Mutations in a minibinder against a dinitrogenase cofactor biosynthesis domain

The target was a bacterial dinitrogenase iron-molybdenum cofactor biosynthesis domain-containing protein, possibly a single domain of it. Its binding site was a mostly helical surface with adjoining loops. Every structure and binding outcome described here was computationally predicted rather than measured.

Target sequence: MKVAVSSQGKTLESHVDTRFGRAQFFIIVDTETMDYKVVDNLAVAQSSGAGTRAAQTLLDEGIEALISSNVGPNAMEVFKAAEIPVYKAVDKDVKTNIELLKKGELEKITEATNHGHHHHW

Starting minibinder, 74 residues: SFEGMYVKRFTYPRRGRAYAIAVIYSKESGNGLAIVRTKYQKNEKSAEKRLERILEELEGEIKPDSNELKEIIR

The two are predicted to dock like this:
Amino acid sequence: MKVAVSSQGKTLESHVDTRFGRAQFFIIVDTETMDYKVVDNLAVAQSSGAGTRAAQTLLDEGIEALISSNVGPNAMEVFKAAEIPVYKAVDKDVKTNIELLKKGELEKITEATNHGHHHHW
Amino acid sequence: SFEGMYVKRFTYPRRGRAYAIAVIYSKESGNGLAIVRTKYQKNEKSAEKRLERILEELEGEIKPDSNELKEIIR
Repeated sequence: MKVAVSSQGKTLESHVDTRFGRAQFFIIVDTETMDYKVVDNLAVAQSSGAGTRAAQTLLDEGIEALISSNVGPNAMEVFKAAEIPVYKAVDKDVKTNIELLKKGELEKITEATNHGHHHHW
Repeated sequence: SFEGMYVKRFTYPRRGRAYAIAVIYSKESGNGLAIVRTKYQKNEKSAEKRLERILEELEGEIKPDSNELKEIIR
């Protein structure tokens, strides 16, 4: 399964980036082989519309799932349209998040924050 | 024609059927302008044809200076 992870660095030992559209890198991992590719997102991250452009870039890479945290409503709509599940990253490295995904231990984000209400009681 | 805009197309085979999407965004600002998705079609070729028909119907309706993302499923 080809999975993108928003990342602060260029390796599987890099810390995840909790920002989606403004992450410096995406690491595209084949979960069966653990081979990976680095996508430099710096130019996109510096512009308006970063979320939609970053999402489109990842669709071009043929990803099947995303691990990230702060995915904005526009980016979520792109991933929903493509039927790509989005999983909430834990505050650890890329490799750890991939292993948690493989175990089914990451929380799936089904809606963007613009659909959810902040009812914390 | 989608003057001043990029149109990126993707086709997804699913369970013996298919659908297609287009992501439309401004060349100038990079802002997302529209996400277009077809309903499920018989196969990838049918999904691509359906998407092109929808895009033709939308010509002139999507503006490159919009700051709202439109979602269209047909």

One side of the target's site included Thr52, Arg53, Gln56, Leu59 and Asp60, and the other ran from Asn74 through Glu77, Val78, Ala81 and Ala82 to Glu83 in a loop. The binder met it with four strands and nearby loops. In each round, a script mutated the parent, meaning the best binder design up to that point.

In round 1, the Tyr19His variant's engagement with the target likely faded sharply. Tyr19, on the binder's second strand, had rested against target Ala82 and Glu83 and hydrogen-bonded to the Ala82 backbone. The variant could not be placed reliably, perhaps because the smaller, more polar ring covered this patch poorly.

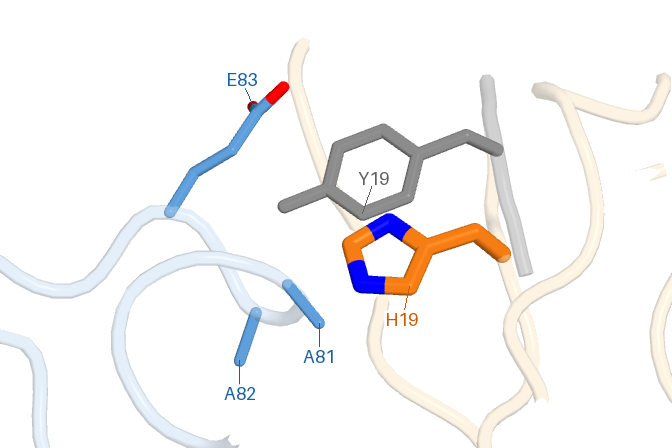
Tyr19His is shown near target Ala81, Ala82 and Glu83, with the old side chain gray, the new one orange and target residues blue. In every panel, a dashed line is a polar contact in that particular model; a bond that most other predictions lack is treated as absent in the text.

Round 2 tried Lys8Tyr, and modelled binding dropped steeply. On the first strand, the lysine had lain against target Gln56 and formed a salt bridge with Asp60. Tyrosine could not supply that positive charge, which may explain why no convincing complex emerged.

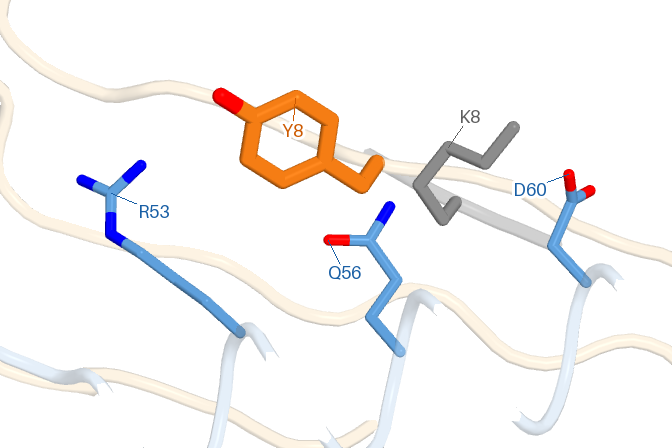
Lys8Tyr is shown with target Arg53, Gln56 and Asp60.

Benchmarked against the parent in round 3, Glu71Ile ranked higher for predicted binding. The glutamate on the binder's fourth strand had sat close to target Glu77, whereas isoleucine packed against that residue. Trading repulsion between like charges for a packing contact probably helped, and the mutation was kept.

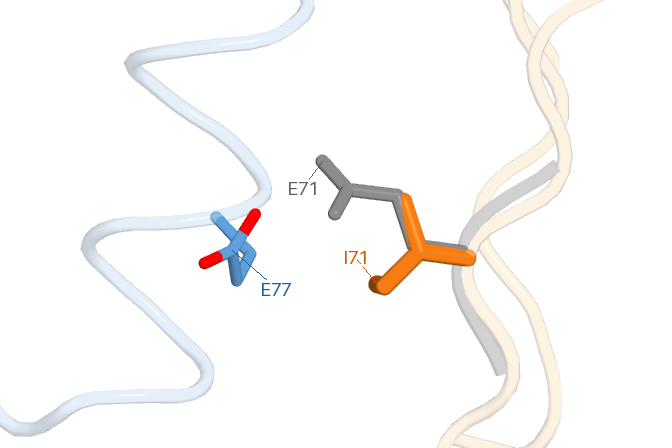
Glu71Ile is shown with target Glu77.

In round 4, Tyr40Asn was predicted to perform far worse than the parent. The tyrosine had reached from a binder loop to hydrogen-bond with target Glu83. Asparagine may have been too short to do the same, though the variant's placement was too uncertain to tell.

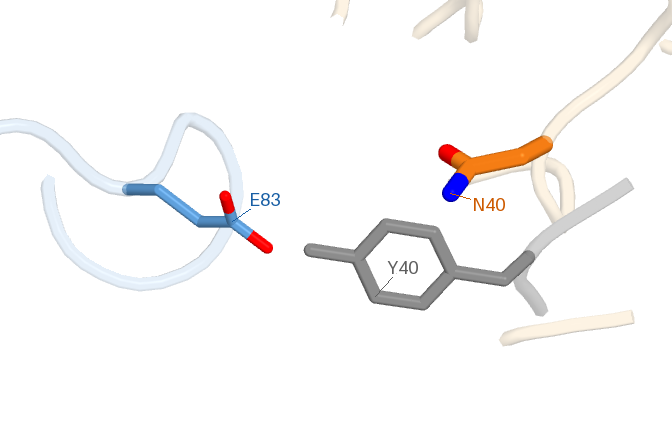
Tyr40Asn is shown with target Glu83.

With Phe10Tyr in round 5, engagement likely intensified. The first-strand phenylalanine had packed against target Gln56, Leu59 and Asp60. Tyrosine still covered Leu59 and Asp60, and added hydrogen bonds to Asp60 and to the side chain and backbone of Gln56. A ring bearing a hydroxyl seemed to suit this partly polar patch, and the variant became the parent.

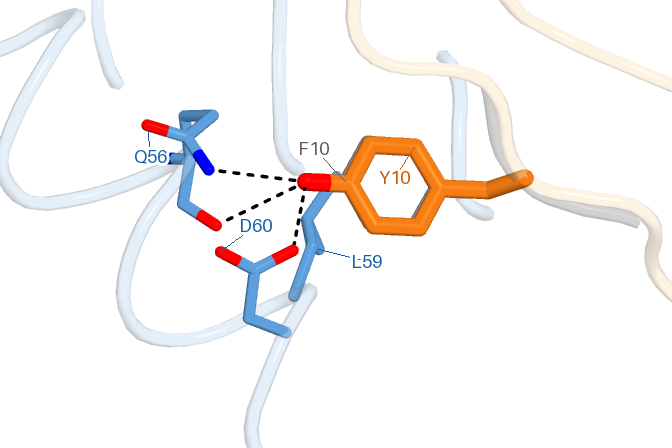
Phe10Tyr is shown with target Gln56, Leu59 and Asp60.

Round 6 tried Ile21Trp, and binding fell heavily, per the model. The second-strand isoleucine had sat against target Ala81 and Ala82. Such small residues let a partner approach closely, so tryptophan may have lacked room; no dependable arrangement was found for it.

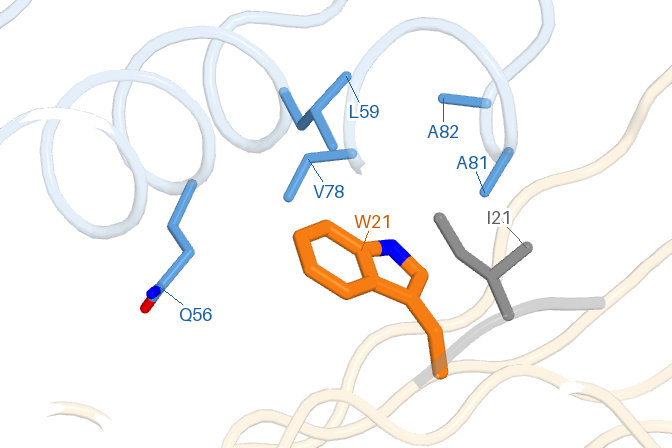
Ile21Trp is shown with target Gln56, Leu59, Val78, Ala81 and Ala82.

Set against the parent in round 7, Val23Gln ranked far lower for predicted binding. The valine, also on the second strand, had only grazed target Thr52, Gln56, Leu59 and Val78. The variant had no well-defined complex, possibly because burying an amide beside those nonpolar target side chains was costly.

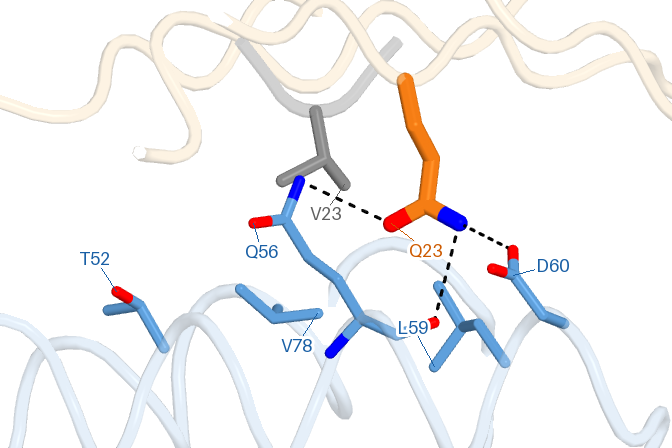
Val23Gln is shown with target Thr52, Gln56, Leu59, Asp60 and Val78.

In round 8, Lys8Gln performed far worse than the parent in the prediction. Glutamine lost the salt bridge to target Asp60 and scarcely reached Gln56, while binder Tyr10 lost a hydrogen bond to Gln56. With both neutral replacements faring badly, the lysine's charge appeared important.

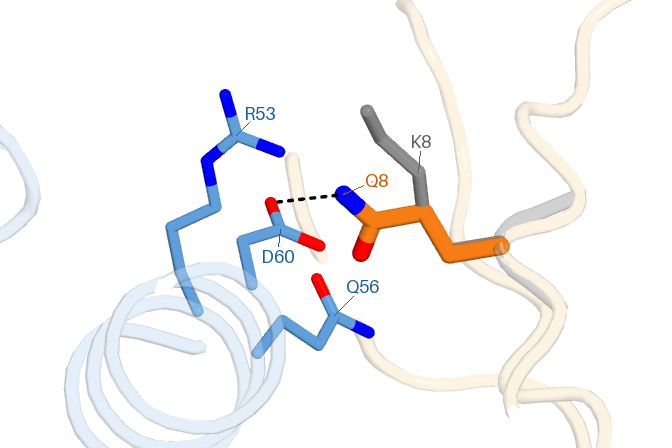
Lys8Gln is shown with target Arg53, Gln56 and Asp60.

Round 9 combined Tyr19Leu, Ile35Met and Ile71Met, and engagement likely weakened greatly. In the parent, Tyr19 had packed on target Ala82 and Glu83 and hydrogen-bonded to the backbone from Ala81 to Glu83. Binder Ile35, on the third strand, had touched target Glu77 and Val78, and binder Ile71 had touched Glu77. The variant gave no trustworthy structure of the complex, and the loss could not be assigned to any one mutation.

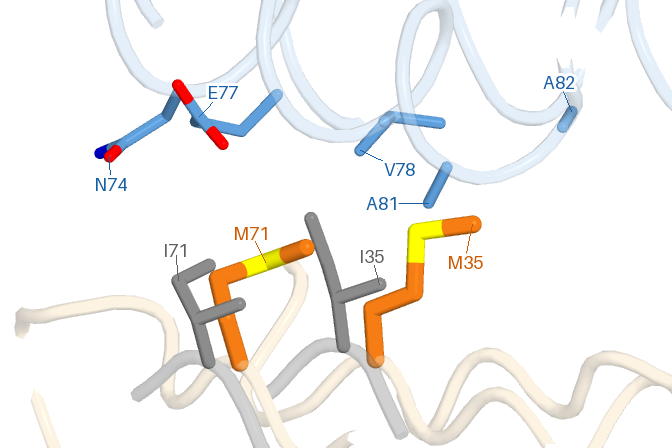
Ile35Met and Ile71Met are shown with target Asn74, Glu77, Val78, Ala81 and Ala82.

Round 10 tried Arg14His, Asn31Thr and Arg37Met together, and computed binding dropped sharply. The arginines, on the first and third strands, had each formed a salt bridge with target Glu83 and had hydrogen-bonded to the backbones of Ala82 and Ala81, respectively. Binder Asn31, in a loop, had hydrogen-bonded to target Ser48. Removing both positive charges was a plausible reason the variant found no clear position, but that was not tested separately.

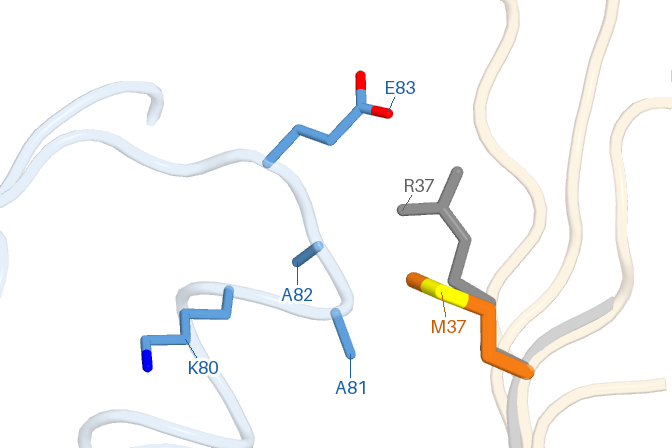
Arg37Met is shown with target Lys80, Ala81, Ala82 and Glu83, with the variant laid onto the parent's pose.

Compared with the parent in round 11, Tyr19Asn ranked far lower for predicted binding. The mutation removed the ring that had covered target Ala82 and Glu83, and the binder's placement became uncertain. As with histidine, an ability to form hydrogen bonds seemed insufficient here.

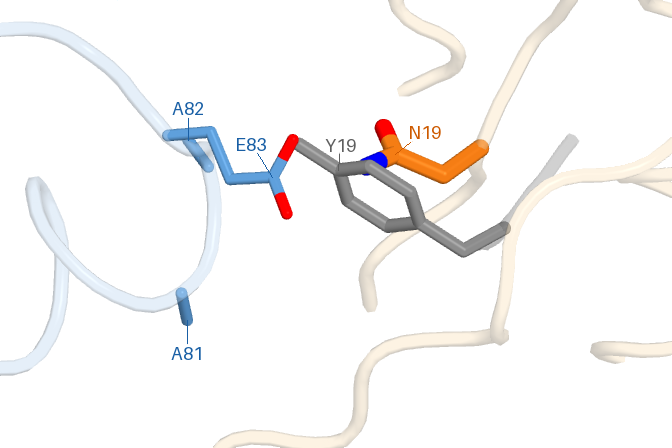
Tyr19Asn is shown with target Ala81, Ala82 and Glu83.

In round 12, a variant carrying Arg14Ala, Tyr25Glu and Tyr40Ala was predicted to perform far worse than the parent. The alanines removed side chains that had held target Glu83. On the second strand, glutamate replaced a ring that had packed against target Arg53 and Gln56 and hydrogen-bonded to the latter. No reliable complex resulted, and any of these changes could have contributed.

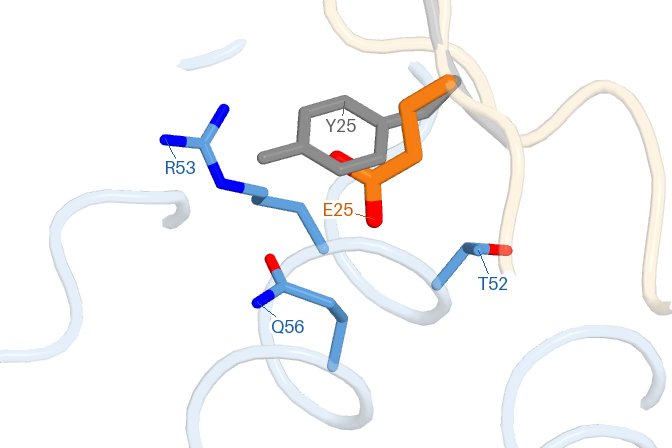
Tyr25Glu is shown with target Thr52, Arg53 and Gln56, with the variant superimposed on the parent's pose.

With Ile21Gln in round 13, engagement likely fell away steeply. A polar amide replaced the hydrocarbon that had met target Ala81 and Ala82, and the model could not settle on a binding arrangement. Together with the tryptophan result, this suggested a need for a nonpolar side chain of moderate size.

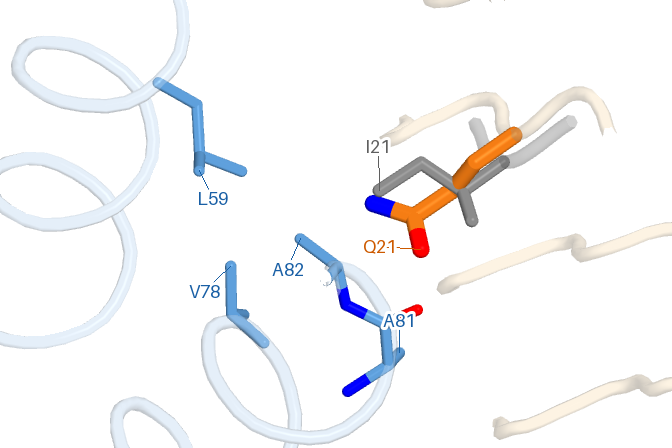
Ile21Gln is shown with target Leu59, Val78, Ala81 and Ala82.

Round 14 tried Leu69His, and modelled binding dropped. The leucine, in a binder loop, had leaned on target Asn74. Histidine kept that contact and added a hydrogen bond to the same residue, so the contacts did not explain the decline.

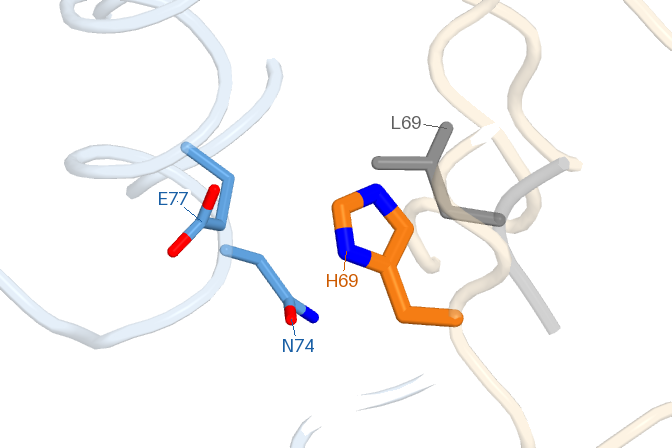
Leu69His is shown with target Asn74 and Glu77.

Benchmarked against the parent in round 15, Tyr10Val ranked far lower for predicted binding. Valine still touched target Leu59 but lost the contacts with Gln56 and Asp60. Elsewhere, binder Tyr12 moved from target Ala82 to Leu59 and Gly62, while target Glu83 lost its salt bridge with binder Arg14 and its packing with binder Tyr19. A ring at position 10 may therefore have helped to seat the neighbouring residues as well.

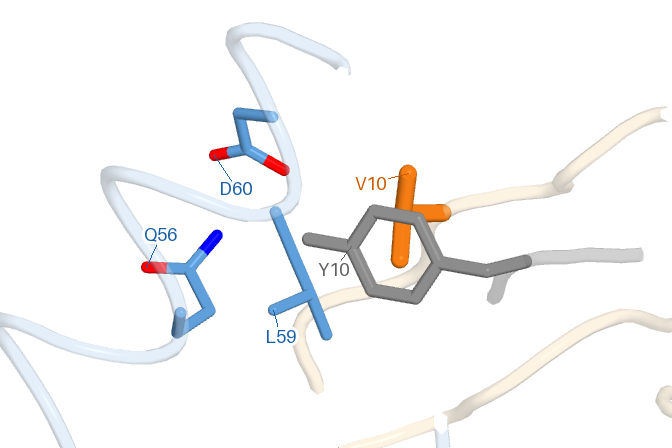
Tyr10Val is shown with target Gln56, Leu59 and Asp60.

In round 16, Val23His performed far worse than the parent, by the model's estimate. Valine's light contact with target Thr52, Gln56, Leu59 and Val78 gave way to a poorly defined complex. Like glutamine, histidine may have been too polar for this space, or the wrong shape.

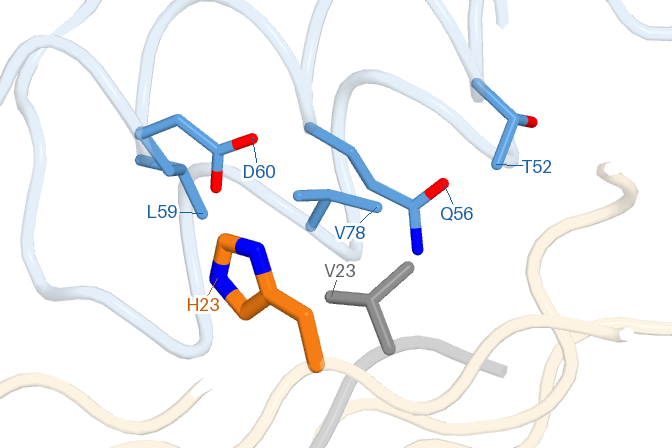
Val23His is shown with target Thr52, Gln56, Leu59, Asp60 and Val78.

With Tyr19Phe in round 17, engagement likely strengthened. Phenylalanine gave up the hydrogen bonds to the target backbone but stayed against Ala82 and Glu83. Read alongside the histidine and asparagine results, this suggested that the nonpolar ring mattered most, and that the hydroxyl's bonds may not have repaid the cost of removing it from water. The mutation was carried forward.

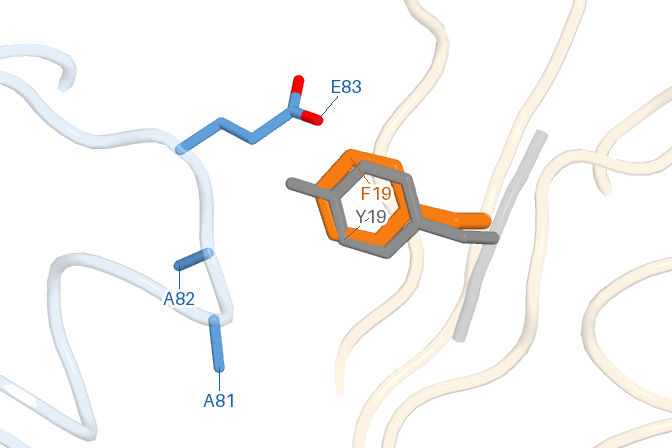
Tyr19Phe is shown with target Ala81, Ala82 and Glu83.

Round 18 tried Val23Leu, Tyr25Phe and Gly32Leu together, and predicted binding rose. Binder Leu23 packed against target Gln56 and Val78, where valine had made only glancing contact with the site. Binder Phe25 stayed on target Arg53 and Gln56 without the former hydrogen bond, and binder Tyr10 also lost its bond to the Gln56 side chain. In a binder loop, Leu32 rested on target Thr52, which glycine had hardly reached. Fuller nonpolar packing probably outweighed the lost bonds, though no single mutation could be credited. All three were kept.

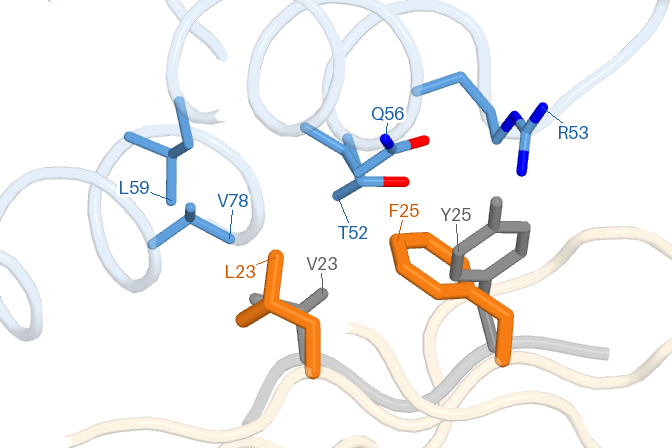
Tyr25Phe and Val23Leu are shown with target Thr52, Arg53, Gln56, Leu59 and Val78.

The best design overall came from round 18 and carried Phe10Tyr, Tyr19Phe, Val23Leu, Tyr25Phe, Gly32Leu and Glu71Ile. It ranked far above the start for predicted binding, and its interface was modelled with confidence.

Final sequence: SFEGMYVKRYTYPRRGRAFAIALIFSKESGNLLAIVRTKYQKNEKSAEKRLERILEELEGEIKPDSNELKIIIR

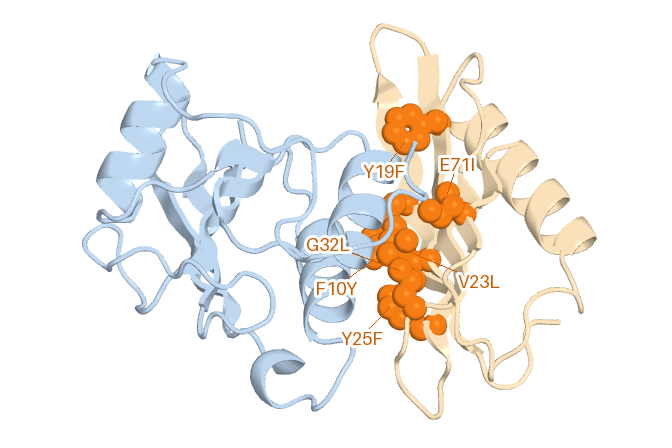
The whole final complex is shown with the target pale blue, the binder pale orange and the side chains that differ from the start as orange spheres.

The predictions favored a binder with a nonpolar centre and matching charges at its edges. In the centre, they favored phenylalanine at binder position 19 and a moderately sized aliphatic residue at 21, over target Ala81 to Glu83. Binder Leu23, Phe25 and Leu32 were favored as a group across target Thr52, Arg53, Gln56 and Val78. At one edge, target Asp60 was best served by a positive charge at binder position 8 and a tyrosine at 10. At the other, target Glu83 was held by binder Arg14, Arg37 and Tyr40, although only the tyrosine was tested alone. Near target Asn74 and Glu77, the predictions preferred aliphatic side chains at binder positions 69 and 71. They argued against an acid facing target Glu77, polar replacements at binder positions 19, 21, 23 and 69, a bulky ring at 21, a neutral residue at 8, and short side chains at 10 or 40.